The target is an ASCH domain-containing protein.

Target sequence: MNILTLSIKQKYFDEILAGKKTHEYREIRPTNAKKYITYLCGGKEYPADAELPEEGEAELKPIKYDAIKLLTGAYTGKRPYIIVEVKNAEAVILTDENGNDIVYEHQGEEYLAAQMDYTLGKILEKHID

Starting antibody Fv, with its heavy (HC) and light (LC) chains each numbered sequentially: VH: EVQLVESGGGLVQPGGSLRLSCAASGFSFSSYKMNWVRQAPGKGLEWVGQINTYLSDYTTHYAESVKGRFTISRDDSKNSLYLQMNSLKTEDTAVYYCARGSNWFQPGIRYWGQGTTVTVSS VL: DIVMTQTPLSLSVTPGQPASISCKSSQSLLTKSGKNRLNWVLQKPGQSPQRLIYEASNRFSGVPDRFSGSGSGTDFTLKISRVEAEDVGVYYCMQTYQRLTFGQGTKLEIK

Computed backbone of the complex, before any changes:
């Protein structure tokens, strides 16, 4: 089982427990892309921190996780958590209301704004004592 | 392999209506905005319009020449893009191309369909 | 809308000779990061458009190195160092700064 570990604010943690929150969104940035995506380039997968043979040919591919471990509370070593099934994952390109690209820069390169959309399933484990 | 296949073209009289479809495969359709581009016989390429992703509320934008007459829609569950064309004019005669929008590394069009032909004639 | 103007509209070239196509935009296509939102597209006879150049000067995979793009801001050029028979078709510049618009096209023929 491949599990992604993330921190989440208590409000959203509680909403997932109550069944009110069924999607978890995470912004994809060049600095955090390695945990969310790989690059598909020329039929091969590359880690997000790899040098690519052809960046213009690369496509984002979500890393397959079976579940997300969500931690809340203070970073003092006894953080409550849940493990939640992932039913689907998409990496979605964002645009503004006028249909124009939203762009940000990292180290002299431009990247389009993108977001992970994780569709959440059943709660598999609860550790909230 | 990314594939875009247009269909629904044909002969129609001025003032008529036609609905084009584009079937997408080989990529996550819902992750990308989509475009329609057309080419009149012997003429250049003309952008018709676009539709955004679900995270951008499926908002649409149109070229002035088709605004109010054409409607772009999509069905992400069927990996399909649509162009509803109403009040057709002879100048709407063209090959219509489906095209995938910008990706993470660069804006623009990387993939084009093969096109479907619309002829508006009496 | 951003208006794209290509010159010439038609070009007849002896095989092995160079060709040059100009594209001008009605406003700058240069982003704050120094990227030019200008692509070149080729449509060969009877075919769908195909990608050639992105960001003014970068070749897509599989595009021969005899194709080169240059320019910045509002003025861009596509050059073919030695025209071959397979290069016949219509070349379009396409701005990607905002809602896509195309130049009128330049038809390249072999003399």
């Amino acid at each position: 089982m491949n599990i992604l570990t993330l921190s989440i604010k208590q409000k959203y943690f509680d909403e997932i427990l109550a069944g009110k929150k069924t999607h978890e969104y995470r912004e994809i940035r060049p600095t955090n892309a390695k945990k969310y995506i790989t690059y598909l380039c020329g039929g091969k997968e590359y880690p997000a921190d790899a040098e690519l043979p052809e960046e213009g040919e690369a496509e984002l591919k979500p890393i397959k996780y079976d579940a997300i471990k969500l931690l809340t509370g203070a970073y003092t070593g006894k953080r409550p958590y849940i493990i939640v099934e992932v039913k689907n994952a998409e990496a979605v390109i964002l645009t503004d209301e006028n249909g124009n690209d939203i762009v940000y820069e990292h180290q002299g390169e431009e990247y389009l704004a993108a977001q992970m959309d994780y569709t959440l399933g059943k709660i598999l484990e609860k550790h909230i004592d | 392999e990314v594939q875009l296949v247009e269909s629904g073209g044909g002969l129609v009289q001025p003032g008529g209506s036609l609905r084009l479809s584009c079937a997408a495969s080989g990529f996550s359709f819902s992750s990308y905005k989509m475009n329609w581009v057309r080419q009149a016989p012997g003429k250049g390429l003309e952008w018709v319009g676009q539709i955004n992703t679900y995270l951008s509320d499926y908002t649409t934008h149109y070229a002035e020449s088709v605004k109010g007459r054409f409607t772009i829609s999509r069905d992400d569950s069927k990996n399909s893009l649509y162009l509803q064309m109403n009040s057709l004019k002879t100048e709407d005669t063209a090959v219509y191309y489906c095209a995938r929008g910008s990706n993470w590394f660069q804006p623009g069009i990387r993939y084009w369909g093969q096109g479907t032909t619309v002829t508006v004639s009496s | 809308d951003i208006v794209m103007t290509q010159t010439p509209l038609s070009l007849s070239v002896t095989p092995g000779q160079p060709a040059s196509i100009s594209c001008k935009s009605s406003q700058s296509l240069l982003t704050k990061s120094g990227k030019n939102r200008l692509n070149w597209v080729l449509q060969k006879p009877g075919q769908s458009p195909q990608r050639l150049i992105y960001e003014a000067s970068n070749r897509f995979s599989g595009v021969p190195d005899r194709f080169s793009g240059s320019g910045s801001g509002t003025d861009f050029t596509l050059k073919i160092s030695r025209v071959e028979a397979e290069d016949v078709g219509v070349y379009y510049c396409m701005q990607t700064y905002q809602r896509l618009t195309f130049g009128q096209g330049t038809k390249l023929e072999i003399k």

All structures and effects here are computed predictions, with no lab measurement behind them.

Step 1 is LC T31V in CDR-L1, where the threonine hydrogen-bonds to target E110 and rests against it. The predicted effect on binding is strongly unfavorable, and the starting design remains the parent sequence. The variant cannot be placed reliably on the target. Valine has threonine's shape without its hydroxyl, so the missing hydrogen bond is the likely cause.

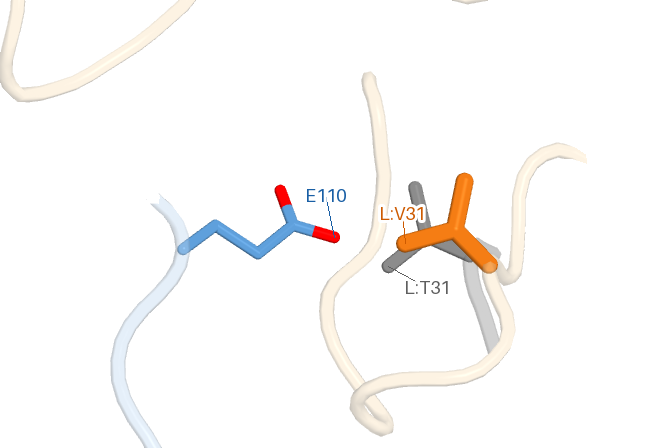
LC T31V beside target E110, with the old side chain in gray, the new one in orange and the target in blue. Dashes in these pictures mark polar contacts in a single prediction; the text counts only contacts that most of the models share.

Step 2 pairs HC W104L with LC R37Y. The CDR-H3 tryptophan sits among target I28, R29, P30, L60, Y111 and A114, and the CDR-L1 arginine forms a salt bridge with target E110. The pair greatly weakens predicted affinity and is dropped. No dependable structure results. Reduced nonpolar bulk and the lost charge could each contribute.

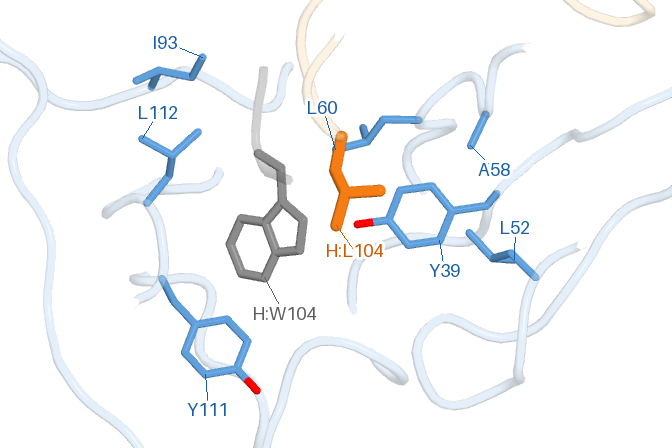
HC W104L among target Y39, L60, I93, Y111 and L112.

Step 3 combines HC T59L and HC R110K. T59, in CDR-H2, has no lasting contact with the target, while R110, in CDR-H3, forms salt bridges with target E57 and E59 and bonds to the G56 backbone. Judged against the parent sequence, the modelled hold is firmer, and both replacements carry forward. The leucine now lies against target E97. The lysine keeps both salt bridges and bonds to the target A58 backbone instead. Added packing or a better-seated charge may explain the gain, but this step does not separate them.

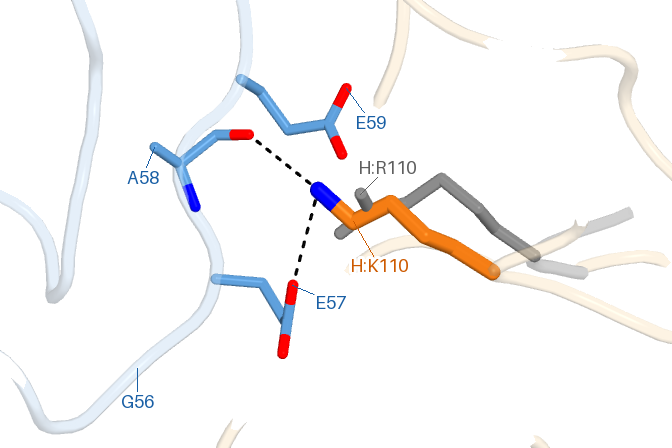
HC R110K with target G56, E57, A58 and E59.

Step 4 brings in HC Y32F, HC Y54L and LC T96F. HC Y32 touches target I93, HC Y54 lies against target V92 and hydrogen-bonds to D117, and LC T96 only grazes target D101. Together they sharply weaken computed binding, and none is kept. The complex is too uncertain to read contacts from. Leucine cannot bond to the aspartate as tyrosine does, which is one of several possible causes.

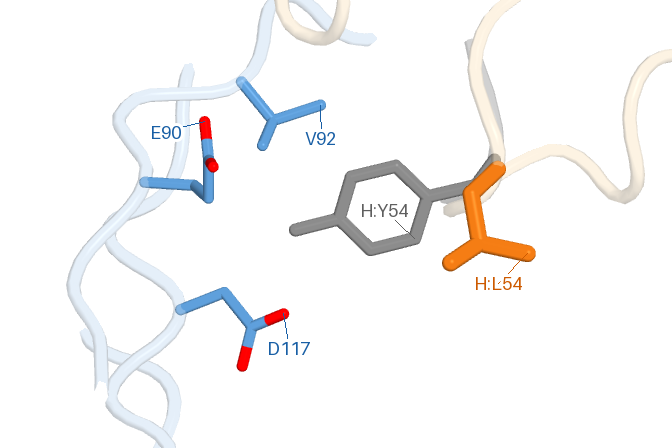
HC Y54L, laid onto the parent sequence's pose, near target E90, V92 and D117.

Step 5 tries HC Y54K, S56N and W104L. In CDR-H2, Y54 contacts target V92 and D117 and S56 hydrogen-bonds to target T95, while W104 fills the pocket around target Y39 and L60. The set leaves a far weaker predicted binder, so the parent sequence stands. No trustworthy binding mode emerges. Removing both aromatic side chains plausibly costs packing, although the asparagine may also fit poorly.

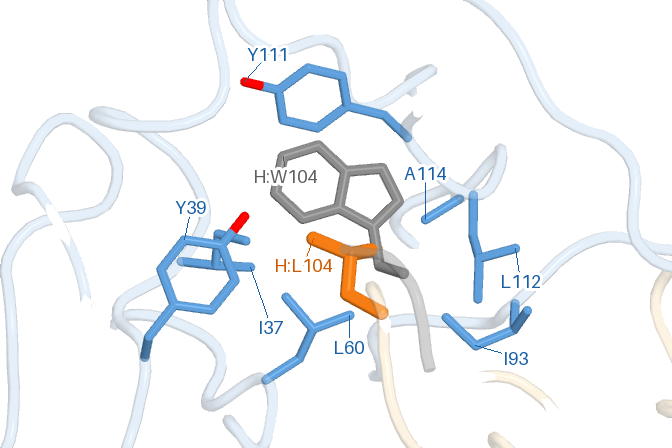
HC W104L with target I37, Y39, L60, I93, Y111, L112 and A114.

Step 6 makes HC S30H and Y32F in CDR-H1, where the serine hydrogen-bonds to target E90 and the tyrosine leans on target I93. With both introduced, the predicted verdict is severe impairment, and they are discarded. The new contacts are unresolved. Histidine may be too large for the serine's site, or the tyrosine hydroxyl may matter more than its current contacts suggest.

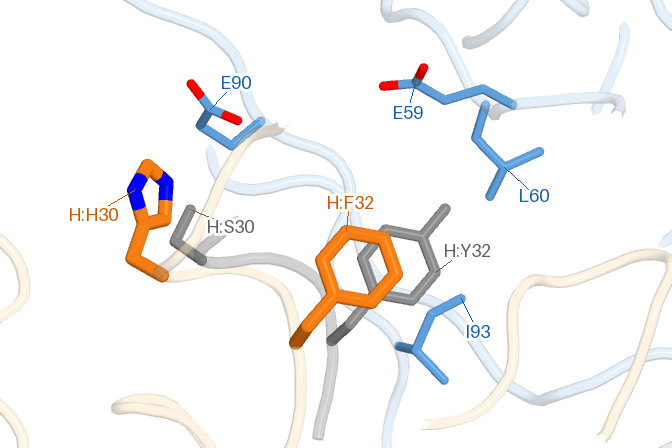
HC S30H and Y32F near target E59, L60, E90 and I93.

Step 7 groups HC T53M, HC Y111N and LC Y97Q. HC T53 touches target V92 and bonds to the I93 backbone, HC Y111 bonds to target E59, and LC Y97 brushes target N100. The computed call on binding is strongly unfavorable, and the group is set aside. With no settled pose to inspect, disruption of the HC hydrogen bonds is only a candidate explanation.

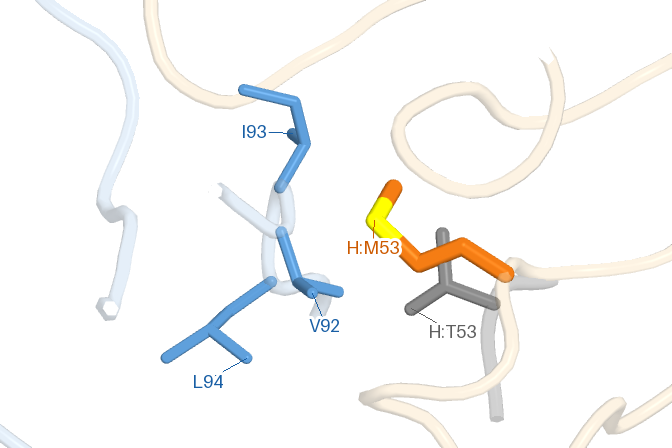
HC T53M, superimposed on the parent sequence's pose, beside target V92, I93 and L94.

Step 8 is HC F27R, at a CDR-H1 position with no persistent target contact. Predicted affinity falls steeply, and phenylalanine stays. The arginine lands near target K61, and HC R100 and K110 both lose their salt bridges to target E59. Repulsion between like charges probably disturbs this patch, and the phenylalanine may also help support its own loop.

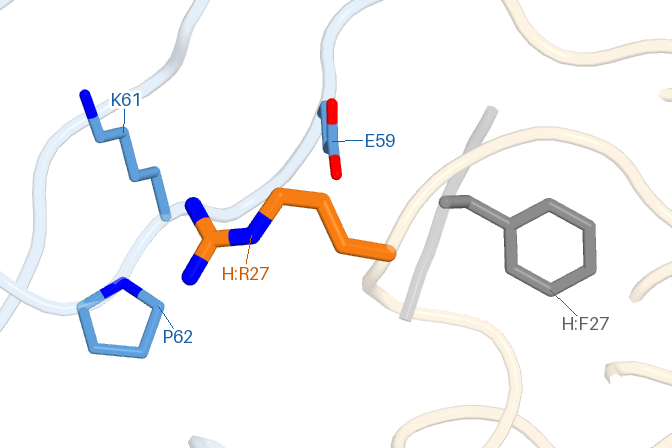
HC F27R near target E59, K61 and P62.

Step 9 is LC S33T in CDR-L1, where the serine touches target E105 and hydrogen-bonds to E110. The modelled hold is firmer than that of the parent sequence, and the replacement is adopted. Threonine keeps the hydrogen bond and contacts target V103, Y104, E105 and E110, while neighboring LC K32 also settles against V103. The extra methyl group seems to add packing in this setting without giving up the hydroxyl.

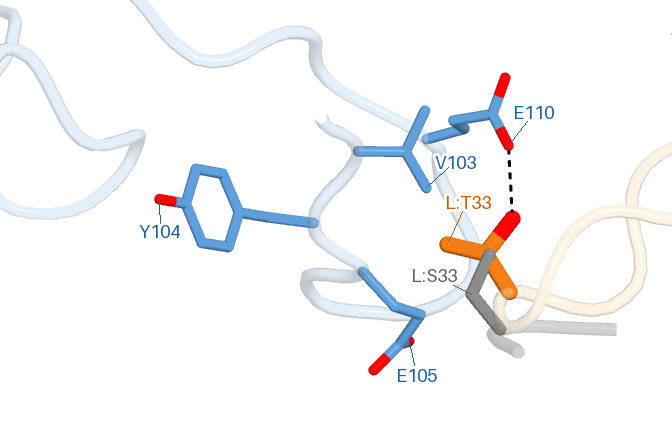
LC S33T with target V103, Y104, E105 and E110.

Step 10 couples HC N52I with HC Q106G. The CDR-H2 asparagine touches and hydrogen-bonds to target T95, and the CDR-H3 glutamine skims target E57 and E110. The combination greatly weakens predicted binding and is not retained. Isoleucine contacts target T95 and G99 without the hydrogen bond, and glycine just reaches target L112. Nearby, HC S56 loses a bond to target T95 and HC L55 leaves target L94. Crowding in CDR-H2 or a more flexible CDR-H3 could be responsible.

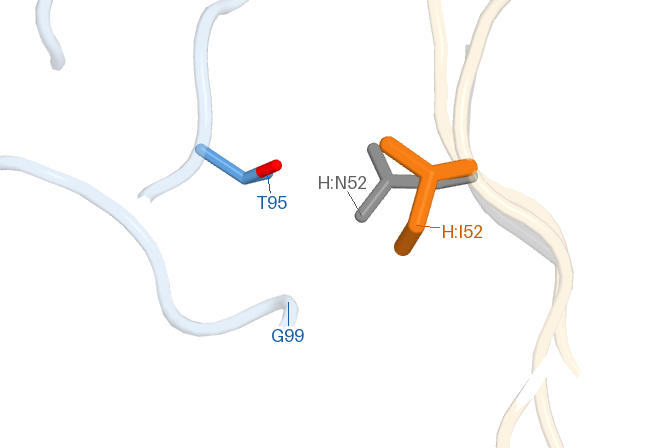
HC N52I beside target T95 and G99.

Step 11 is HC K110R, which restores the starting residue. The lysine pairs with target E57 and E59 and bonds to the A58 backbone. The replacement leaves a weaker predicted binder, so the parent sequence keeps lysine. Arginine holds on to target E57 but makes neither of the other links. The smaller lysine tip appears to fit better between the two glutamates in this background.

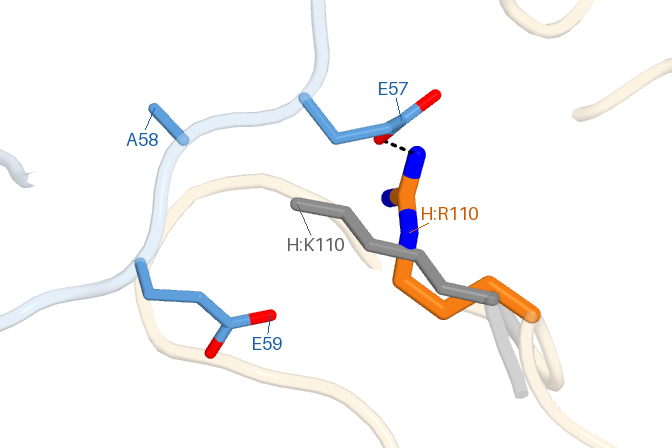
HC K110R with target E57, A58 and E59.

Step 12 is LC T33I, replacing the threonine that spans target V103 to E105 and bonds to E110. The expected verdict for binding is a large impairment, and threonine remains. Isoleucine touches only target E105 and E110, with no hydrogen bond, and LC T31 loses its own bond to that E110. This points to a need for a small hydroxyl-bearing side chain that nonpolar bulk cannot meet.

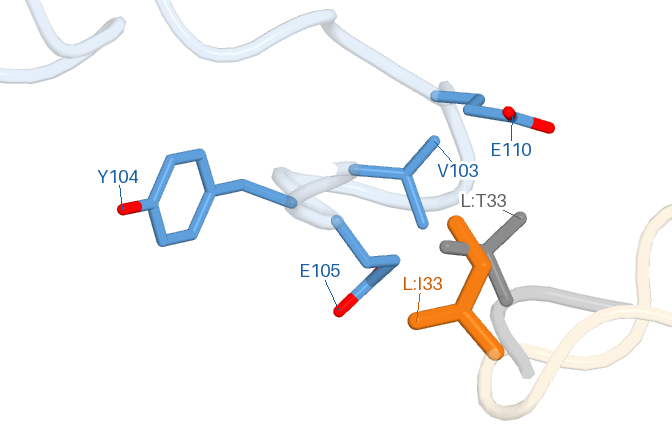
LC T33I with target V103, Y104, E105 and E110.

Step 13 joins HC N52V, F105M and K110R. The asparagine bonds to target T95, the CDR-H3 phenylalanine lies against target E109 and Y111, and the lysine engages target E57, A58 and E59. The predicted call is favorable, and all three enter the parent sequence. Valine rests on target T95, methionine on target Y111, and arginine pairs with target E57 alone. HC Q50, T53 and S56 regain bonds to the target backbone at G99, I93 and T95, respectively.

Because K110R alone is unfavorable, the gain probably comes from one or both of its partners. Valine, being smaller than the isoleucine of step 10, may let CDR-H2 sit closer, but its effect is not isolated.

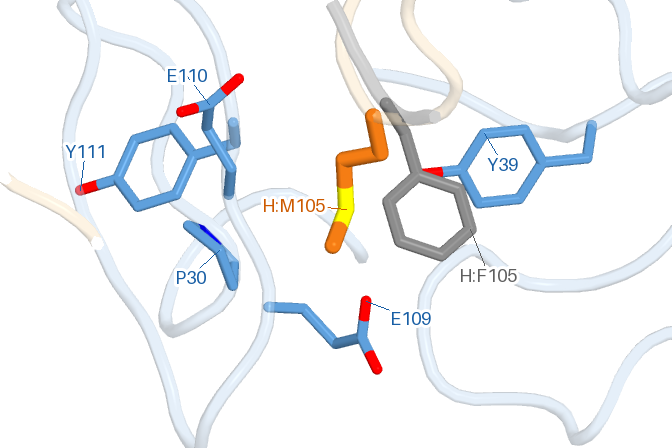
HC F105M among target P30, Y39, E109, E110 and Y111.

Step 14 is LC T33S, which removes a methyl group from the residue contacting target V103, Y104, E105 and E110. Predicted affinity stays about as it is, and the parent sequence is unchanged. Serine gives up target V103 and Y104 but keeps the E110 hydrogen bond. Read with steps 9 and 12, this suggests that the hydroxyl matters most and that the methyl's benefit depends on the rest of the design.

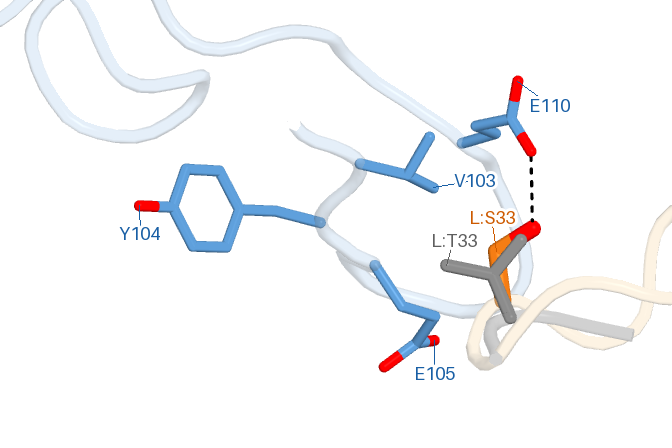
LC T33S with target V103, Y104, E105 and E110.

Step 15 combines HC Y32F and W104L. The tyrosine touches target I93, and the tryptophan is enclosed by target I28, R29, P30, A33, I37, Y39, L60, Y111 and L112. Against the parent sequence, the modelled hold is far looser, and neither replacement is kept. Phenylalanine makes no stable contact. Leucine keeps the backbone bond to target L112 and touches L60, I93 and A114, but no longer reaches the pocket wall from I28 to Y39. An underfilled pocket is a likely cause, though Y32F may share the blame.

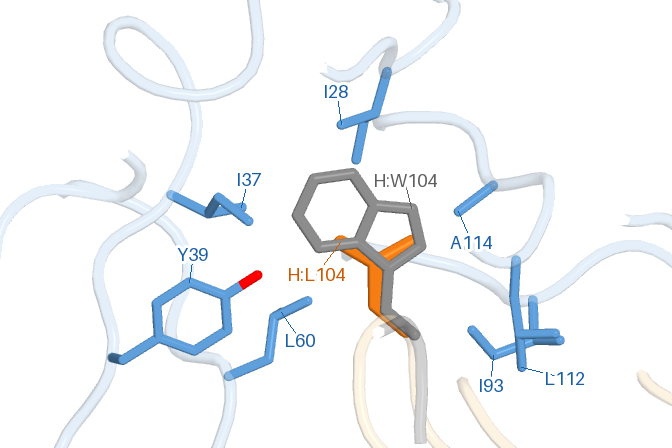
HC W104L with target I28, I37, Y39, L60, I93, L112 and A114.

The best design overall is the step 13 variant, predicted to bind far better than the start and modelled with a confident interface. It carries HC N52V, HC T59L, HC F105M and LC S33T, with HC position 110 back at arginine.

Final sequence: VH: EVQLVESGGGLVQPGGSLRLSCAASGFSFSSYKMNWVRQAPGKGLEWVGQIVTYLSDYLTHYAESVKGRFTISRDDSKNSLYLQMNSLKTEDTAVYYCARGSNWMQPGIRYWGQGTTVTVSS VL: DIVMTQTPLSLSVTPGQPASISCKSSQSLLTKTGKNRLNWVLQKPGQSPQRLIYEASNRFSGVPDRFSGSGSGTDFTLKISRVEAEDVGVYYCMQTYQRLTFGQGTKLEIK

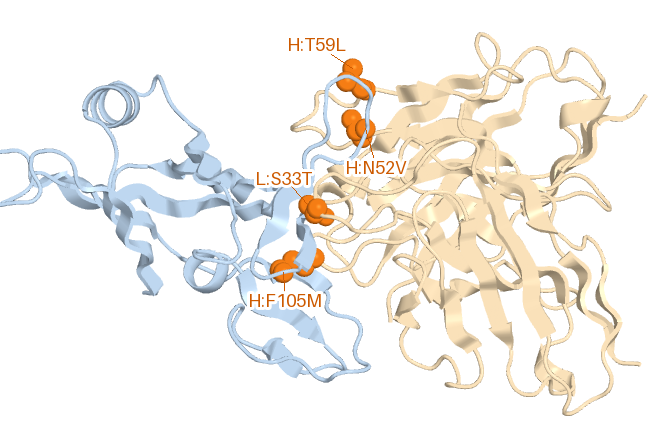
The whole final complex, with the target in pale blue, the binder in pale orange and the side chains that differ from the start as orange spheres.

For this target, the predictions favor a large aromatic side chain at HC 104, filling the mostly nonpolar pocket around target I28, Y39 and L60. Along target E90 to T95, they favor small hydrogen-bonding residues at HC 30, 31, 53 and 56, with tyrosines at HC 32 and 54. Moderate nonpolar side chains suit HC 52, 59 and 105, here valine, leucine and methionine. These preferences rest on modelled contacts and grouped replacements, so the weight of each position is uncertain.

The acidic patches call for hydroxyls and well-placed positive charges. Around target E110, the predictions favor threonine at LC 31 and threonine or serine at LC 33, with LC R37 supplying a salt bridge. Target D101 pairs with HC K33, and target E57 and E59 are met by LC R51, HC R100 and a basic residue at HC 110. Lysine does better there in the direct comparison, although the best design has arginine.

The predictions argue most directly against nonpolar replacements for the LC 31 and 33 hydroxyls, and against a positive charge at HC 27 beside target K61. Every combination containing HC W104L, HC Y32F or a replacement of HC Y54 also fares much worse, so these are best avoided too.